The starting design is a 124-residue nanobody (VHH) that sits against a helix and the neighbouring loops of its target, a BolA family transcriptional regulator. All structures and binding effects described here are computed predictions, and none has been measured.

Target sequence: MRKRPLDAETIRKLIESGLPEARVDVQGEDGVHFEATVVSPAFVGKAPLARHRMVYATLGELMGGAIHALQLKTLTPDEA

Starting design: QVQLQESGGGLVQPGGSLRLSCAASGFTFSSYDMSWVRQAPEKGLEWVSTIMSFGNKKYYKDSVKGRFTVSRDNAKNTLYLQMNSLKPEDAAQYYCARLDPNNYADDELGFDLRGQGTQVTVSS

Structure prediction before any mutation:
């Protein structure tokens, strides 16, 4: 069985799985550069560095491998 | 056996440059996010910069943005900080720090390992 190339839906599902209260939108029409907007109550009280580390943890080894470029927008529900 | 060792500090004039290095040993360097932190006399520990384990996401304290560049070479187990346009307020003991993968504390000082430091002195 051949594995499909990584796409925005797969990234979205991984982030949602690791941050279950998050609302996640992922765009990446060129299949190379992705932008994820992640809205989560878990980000309350956390600086952008901490929020980004939480999202990257959901993607594991894919960061730096199959995911070459991912831009994050991390928001609390009040900021959204 | 697990350790971080900083080097490259010294005395420079205002506007000068230094490059700090941090040699890691005894652990899988490429698996950790890494930070530079600093401490001036009679002050608390201050976060300076962080680089993610995958090497292409970098974060800086506002006062050093545009002047400092963090980088890493995972093949050599080494973290770097290029410091340009140094100011007297940058004078401090600089430490390389390994971030705890289970600590997302807002203070950016969630590290579980730190080196002995290297002194940066800016003559003014």

Residues are numbered sequentially along each chain, not by an antibody scheme. The interface centres on target Arg53, which forms a salt bridge with binder Asp33, hydrogen-bonds to the CDR3 backbone at Asp100 and Asn103, and lies against binder Met52, Leu99 and Tyr104. Target Leu49 meets binder Trp47, Thr50, Tyr59 and Glu108. Binder Met52, Phe54 and Lys57, all in CDR2, gather around target Tyr56. Each trial is compared with the baseline, the best design up to that point.

Trial 1, Y104F, is predicted to be advantageous. Like the tyrosine, the new CDR3 phenylalanine rests against target Arg53 and Met54 and makes a backbone hydrogen bond to target Lys46. The unchanged contacts do not explain the gain, though a ring without a hydroxyl may suit this partly nonpolar patch better. Phe104 joins the baseline.

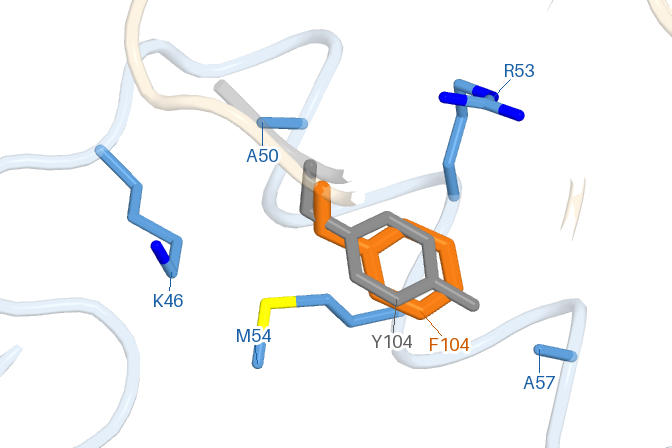
Y104F near target Lys46, Arg53 and Met54, with the old side chain in gray, the new one in orange and target residues in blue. These views use one predicted model apiece and draw its polar contacts as dashes; the text goes by what most predictions agree on, which may be fewer bonds.

Trial 2 makes D33Y, which ranks far lower. The CDR1 aspartate pairs its negative charge with target Arg53, and with tyrosine there the model cannot place the binder reliably. A large neutral ring cannot form the salt bridge and may also crowd the arginine.

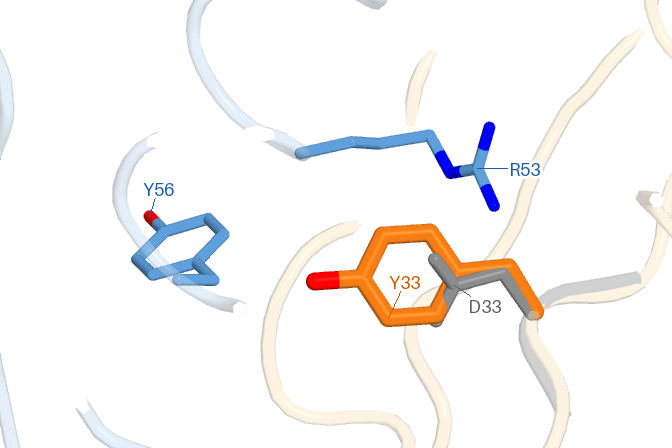
D33Y, overlaid on the baseline pose, beside target Arg53 and Tyr56.

With L99Y in trial 3, predicted binding is much weaker. Binder Leu99 lies against target Arg53, while the variant has no dependable binding geometry. Several binder residues converge on that arginine, so there may be too little room for a longer, rigid side chain.

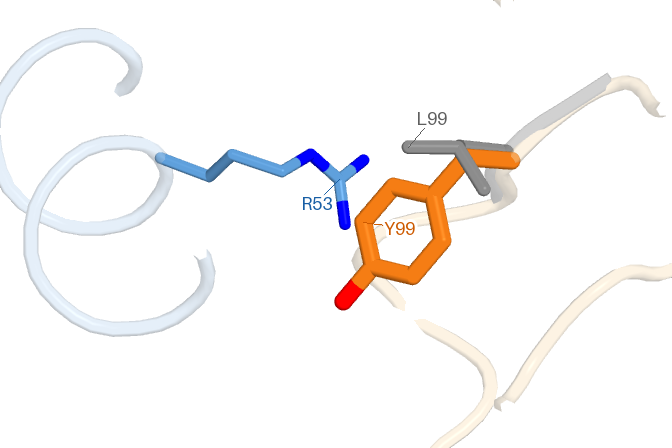
L99Y next to target Arg53, superimposed on the baseline pose.

Trial 4, Y59V, is expected to give a much weaker binder. Tyr59 in CDR2 contacts target Leu49 and His52 and also hydrogen-bonds to the histidine. The variant's placement is uncertain, but valine has no side-chain hydrogen-bonding group and is probably too short to span both residues.

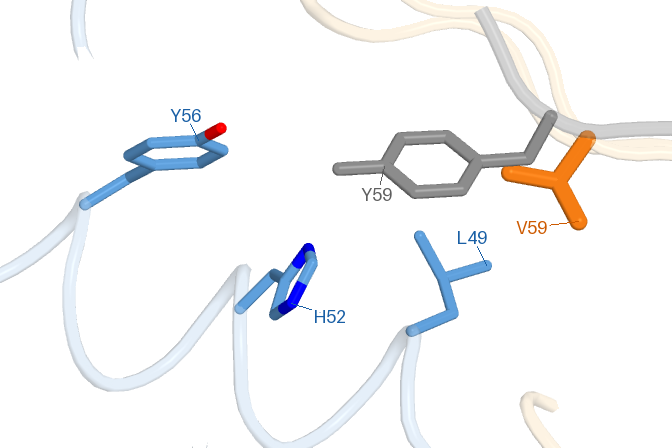
Y59V with target Leu49, His52 and Tyr56.

In trial 5, F54L is predicted to be very damaging. Binder Phe54 lies against target Tyr56 and Met63, both good partners for an aromatic ring. The model settles on no convincing arrangement with leucine, which suggests that hydrophobic character alone is not enough here.

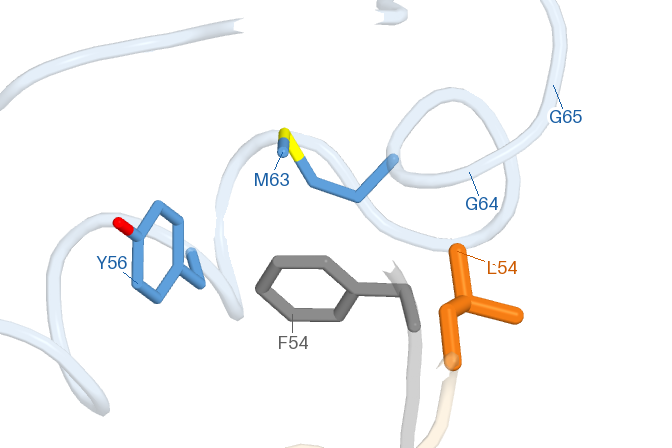
F54L, overlaid on the baseline pose, near target Tyr56, Met63 and Gly64.

Trial 6 combines D107H/G110A and ranks far higher. Neither original CDR3 residue has a steady contact with the target. Afterwards, His107 grazes target Ala47 and Leu49, and Ala110 just reaches target Arg53. Binder Asp106, itself unchanged, now meets target Ala47 and hydrogen-bonds to its backbone. Removing a charge and a flexible glycine may help the loop settle against the target, but the two effects cannot be separated. Both replacements enter the baseline.

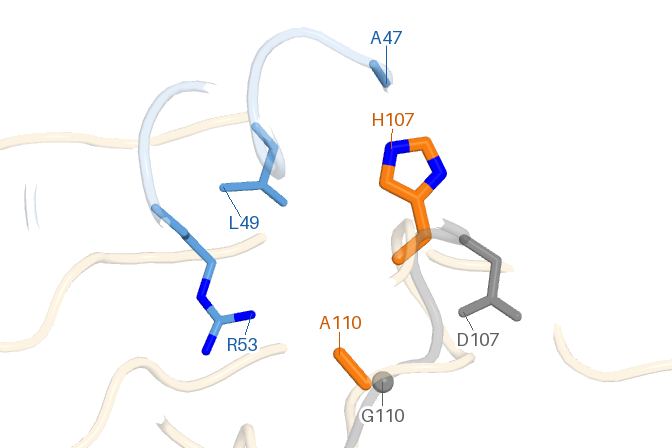
D107H/G110A near target Ala47, Leu49 and Arg53, with the previous binder laid onto the new pose.

The D33Q variant of trial 7 is far less likely to bind, by the model. Binder Asp33 supplies the salt bridge to target Arg53, and no reliable complex emerges with glutamine, which is polar but uncharged. Together with D33Y, this points to a need for the negative charge, although both replacements also add length.

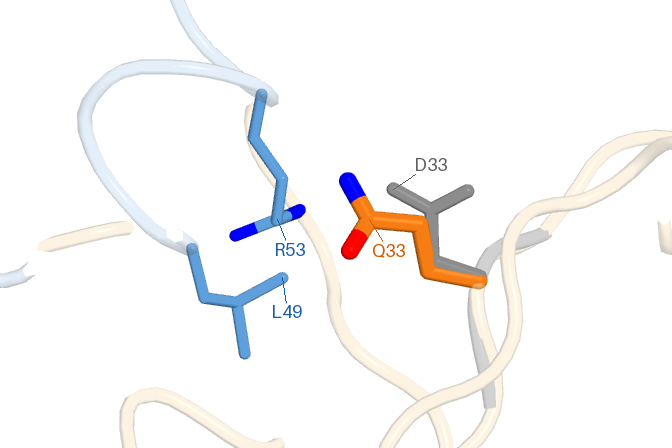
D33Q with target Leu49 and Arg53, superimposed on the baseline pose.

Trial 8, F104D/D106S, ranks far below the baseline. Before the change, binder Phe104 covers target Arg53, Met54 and Ala57, while binder Asp106 lies along target Lys46 and Ala47. The variant cannot be placed with confidence. It puts a charge on a partly nonpolar patch and removes one from beside a lysine, and either could be costly.

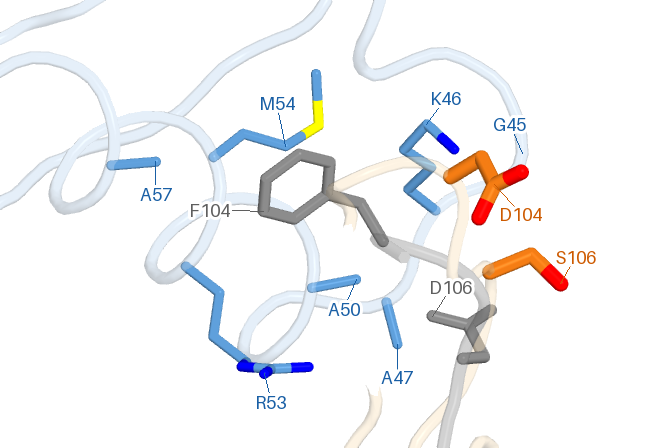
F104D/D106S with target Lys46, Ala47, Arg53, Met54 and Ala57.

Trial 9 restores the starting residue with F104Y, and predicted binding is much weaker. The tyrosine still touches target Arg53 and Met54, but lacks the phenylalanine's contact with target Ala57 and its backbone hydrogen bond to target Lys46. Accommodating the hydroxyl may shift the whole residue. The preference agrees with trial 1 and is larger in this version of CDR3.

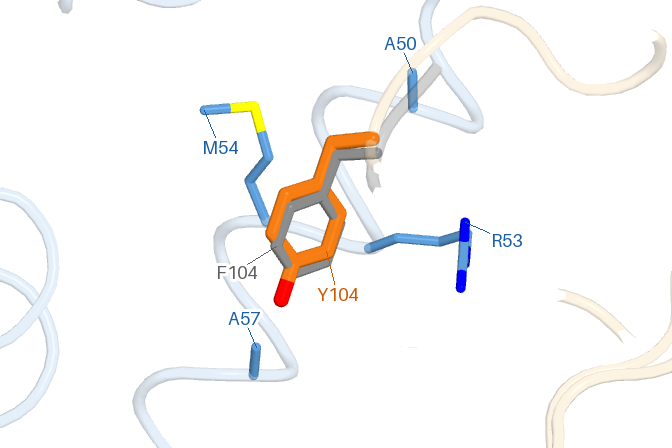
F104Y beside target Ala50, Arg53, Met54 and Ala57.

F54I, in trial 10, is expected to make a far weaker binder. The isoleucine keeps the contact with target Met63 and adds one with target Gly64, but loses target Tyr56. Since leucine also fares poorly, the reach and flat face of the phenylalanine ring probably matter for engaging the tyrosine and methionine together.

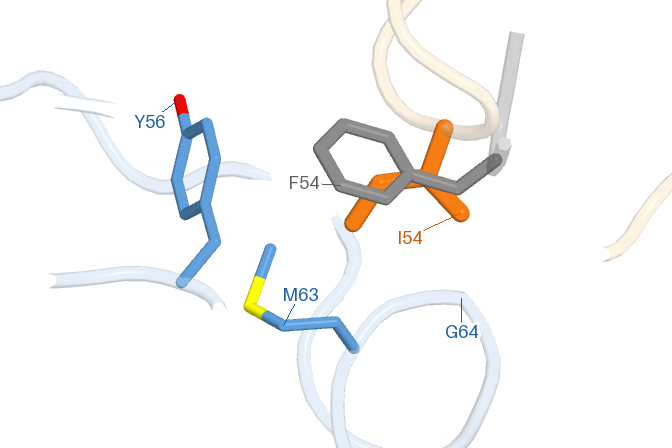
F54I among target Tyr56, Met63 and Gly64.

In trial 11, D100G is predicted to be highly damaging. The backbone hydrogen bond from this position to target Arg53 survives, and the losses appear elsewhere. Binder Lys57 no longer bonds to the backbone of target Leu70, and binder Phe104 loses both its bond to target Lys46 and its contact with target Ala57. Glycine may loosen CDR3 enough to alter how the whole nanobody sits.

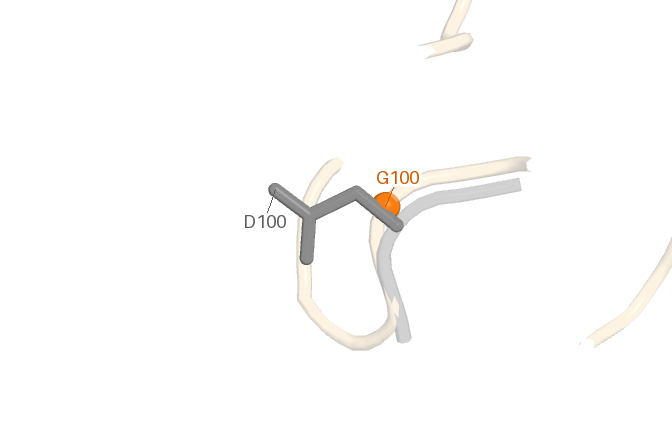
D100G in the binder, with no target residue close enough to be drawn.

Trial 12 introduces L99E, which leaves the design much less likely to bind, by the model. The leucine offers target Arg53 a nonpolar surface. Glutamate could in principle pair with the arginine, yet the variant has no well-defined pose. Another acid near binder Asp33 may be costly to bury, and neither replacement tried here preserves the compact hydrocarbon shape of leucine.

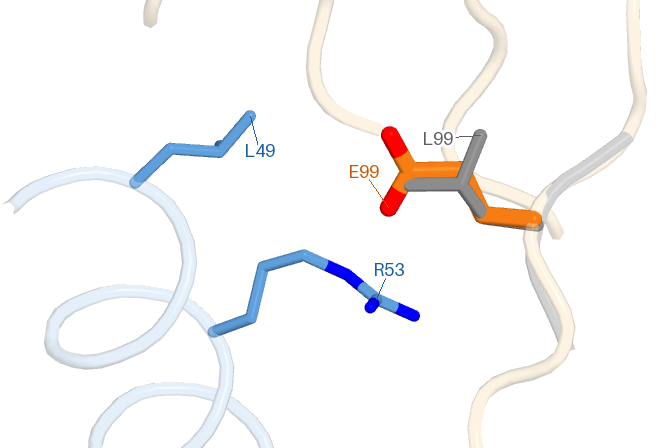
L99E, overlaid on the baseline pose, near target Leu49 and Arg53.

Trial 13, F111I, ranks higher. Neither side chain at this CDR3 position makes a lasting contact with the target, so the contacts do not account for the result. An indirect effect on how the loop folds against the nanobody is possible. Ile111 is carried forward.

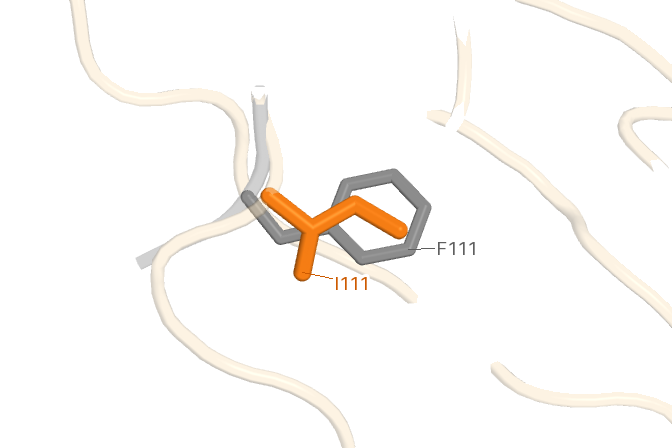
F111I in the binder, with no target residue near enough to appear.

For D106E/H107F in trial 14, predicted binding is much weaker. Binder Glu106 keeps the aspartate's contact with target Lys46 and its hydrogen bond to the backbone of target Ala47, but no longer sits snugly against that alanine. Binder His107 rests on target Leu49 in the baseline, whereas Phe107 finds no steady partner. The loop seems to fit less closely, though either replacement could be responsible.

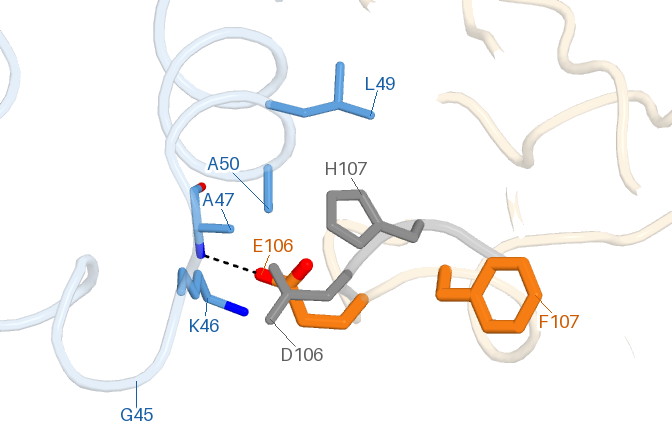
D106E/H107F alongside target Lys46, Ala47 and Leu49.

Trial 15, F104L/D106S, ranks far lower. Leu104 retains target Arg53 but gives up target Met54, Ala57 and the backbone bond to Lys46. Ser106 only brushes target Lys46 and Ala50, without the bond to Ala47, and binder Asn103 loses its backbone bond to target Arg53. There are gains too: binder Asp33 fits closer against that arginine, binder Tyr59 hydrogen-bonds to target Tyr56, and the backbone of binder Ala105 bonds to target Lys46. These apparently do not make up for what the two smaller side chains lose.

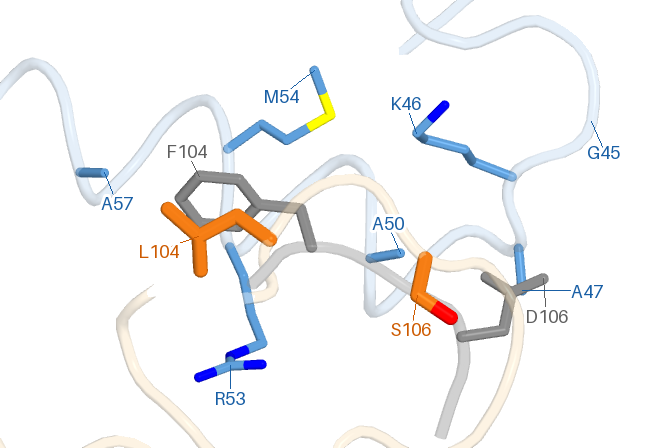
F104L/D106S near target Lys46, Ala47, Ala50, Arg53 and Met54.

In trial 16, F104H is predicted to be strongly damaging. The phenylalanine spans target Arg53, Met54 and Ala57, while the histidine variant yields no trustworthy placement. Histidine keeps a ring, but a smaller and more polar one. As with the other variants at this position, the likely explanation is that the patch prefers a large, wholly nonpolar ring.

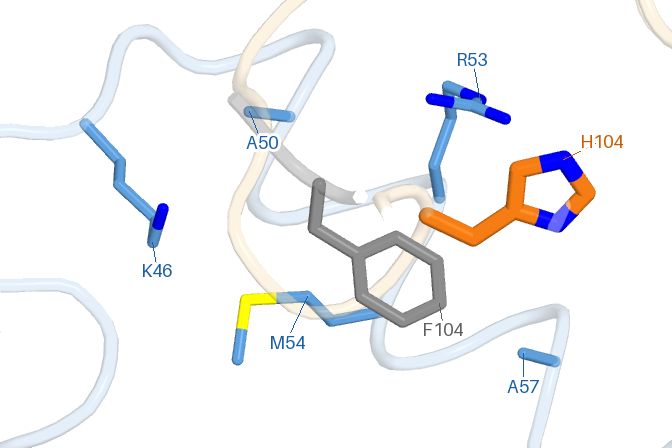
F104H with target Lys46, Arg53, Met54 and Ala57, superimposed on the baseline pose.

The Y59R variant of trial 17 is expected to be a much weaker binder. The tyrosine lies against target Leu49 and hydrogen-bonds to target His52, and with arginine the binding geometry is unresolved. Like valine, arginine lacks the aromatic ring that may fit between these residues. Its positive charge may also be unwelcome on a surface that already carries basic side chains.

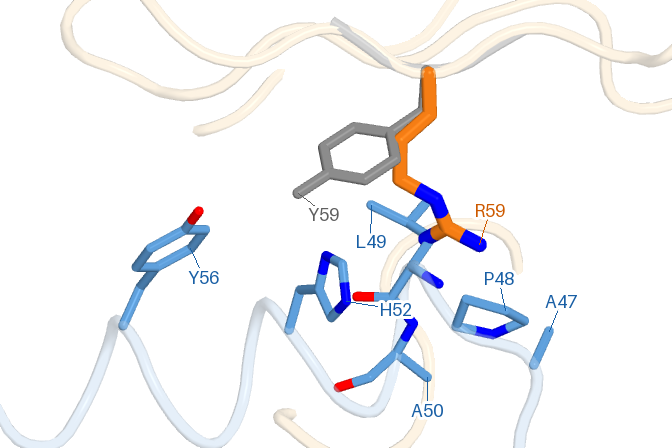
Y59R, overlaid on the baseline pose, beside target Leu49, His52 and Tyr56.

Trial 18 makes P101Y and ranks far below the baseline. Binder Pro101 has only a glancing contact with target Arg53, and the model is unsure where the variant sits. So slight a contact hardly explains the drop. Proline may instead shape the backbone between binder Asp100 and Asn103, which both bond to the arginine, or tyrosine may simply be too bulky.

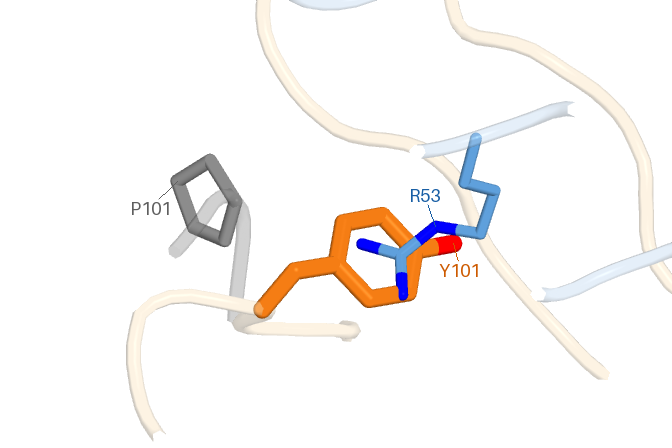
P101Y next to target Arg53, superimposed on the baseline pose.

The best design overall is that of trial 13, which carries Y104F/D107H/G110A/F111I. It ranks far higher than the starting design, and its interface is predicted with confidence.

Final design: QVQLQESGGGLVQPGGSLRLSCAASGFTFSSYDMSWVRQAPEKGLEWVSTIMSFGNKKYYKDSVKGRFTVSRDNAKNTLYLQMNSLKPEDAAQYYCARLDPNNFADHELAIDLRGQGTQVTVSS

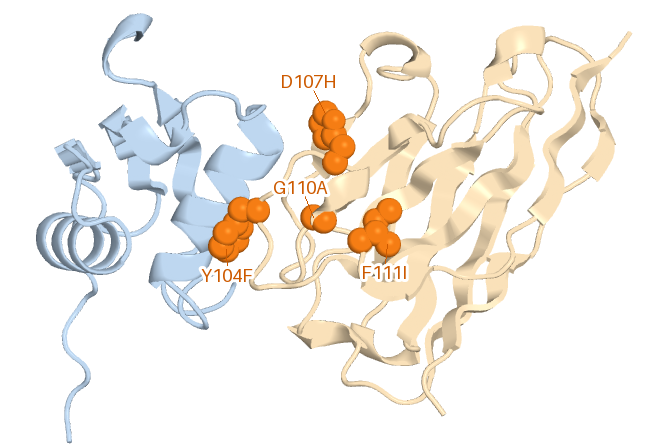
The whole final complex, with the target in pale blue, the binder in pale orange and the side chains that differ from the start as orange spheres.

The predictions favor a binder that surrounds target Arg53, with a short acidic side chain at binder position 33, nonpolar support from Met52 and Leu99, and backbone hydrogen bonds from Asp100 and Asn103. They also favor three aromatic binder residues: Phe54 against target Tyr56 and Met63, Tyr59 against target Leu49 and His52, and Phe104 across target Arg53, Met54 and Ala57. Binder Trp47 and Thr50 cover target Leu49, and binder Lys57 bonds to the backbone of target Leu70, though these three and Met52 are not varied here.

In the rest of CDR3, the preferred combination is Asp106 beside target Lys46 and Ala47, His107 together with Ala110, and isoleucine at position 111 away from the interface. The predictions argue against neutralizing binder Asp33, putting a bulky or charged residue at 99, exchanging the three interface rings for non-aromatic side chains, or adding polarity at 104. They also favor keeping binder Asp100 and Pro101, whose side chains contribute little direct contact but may hold the loop in shape.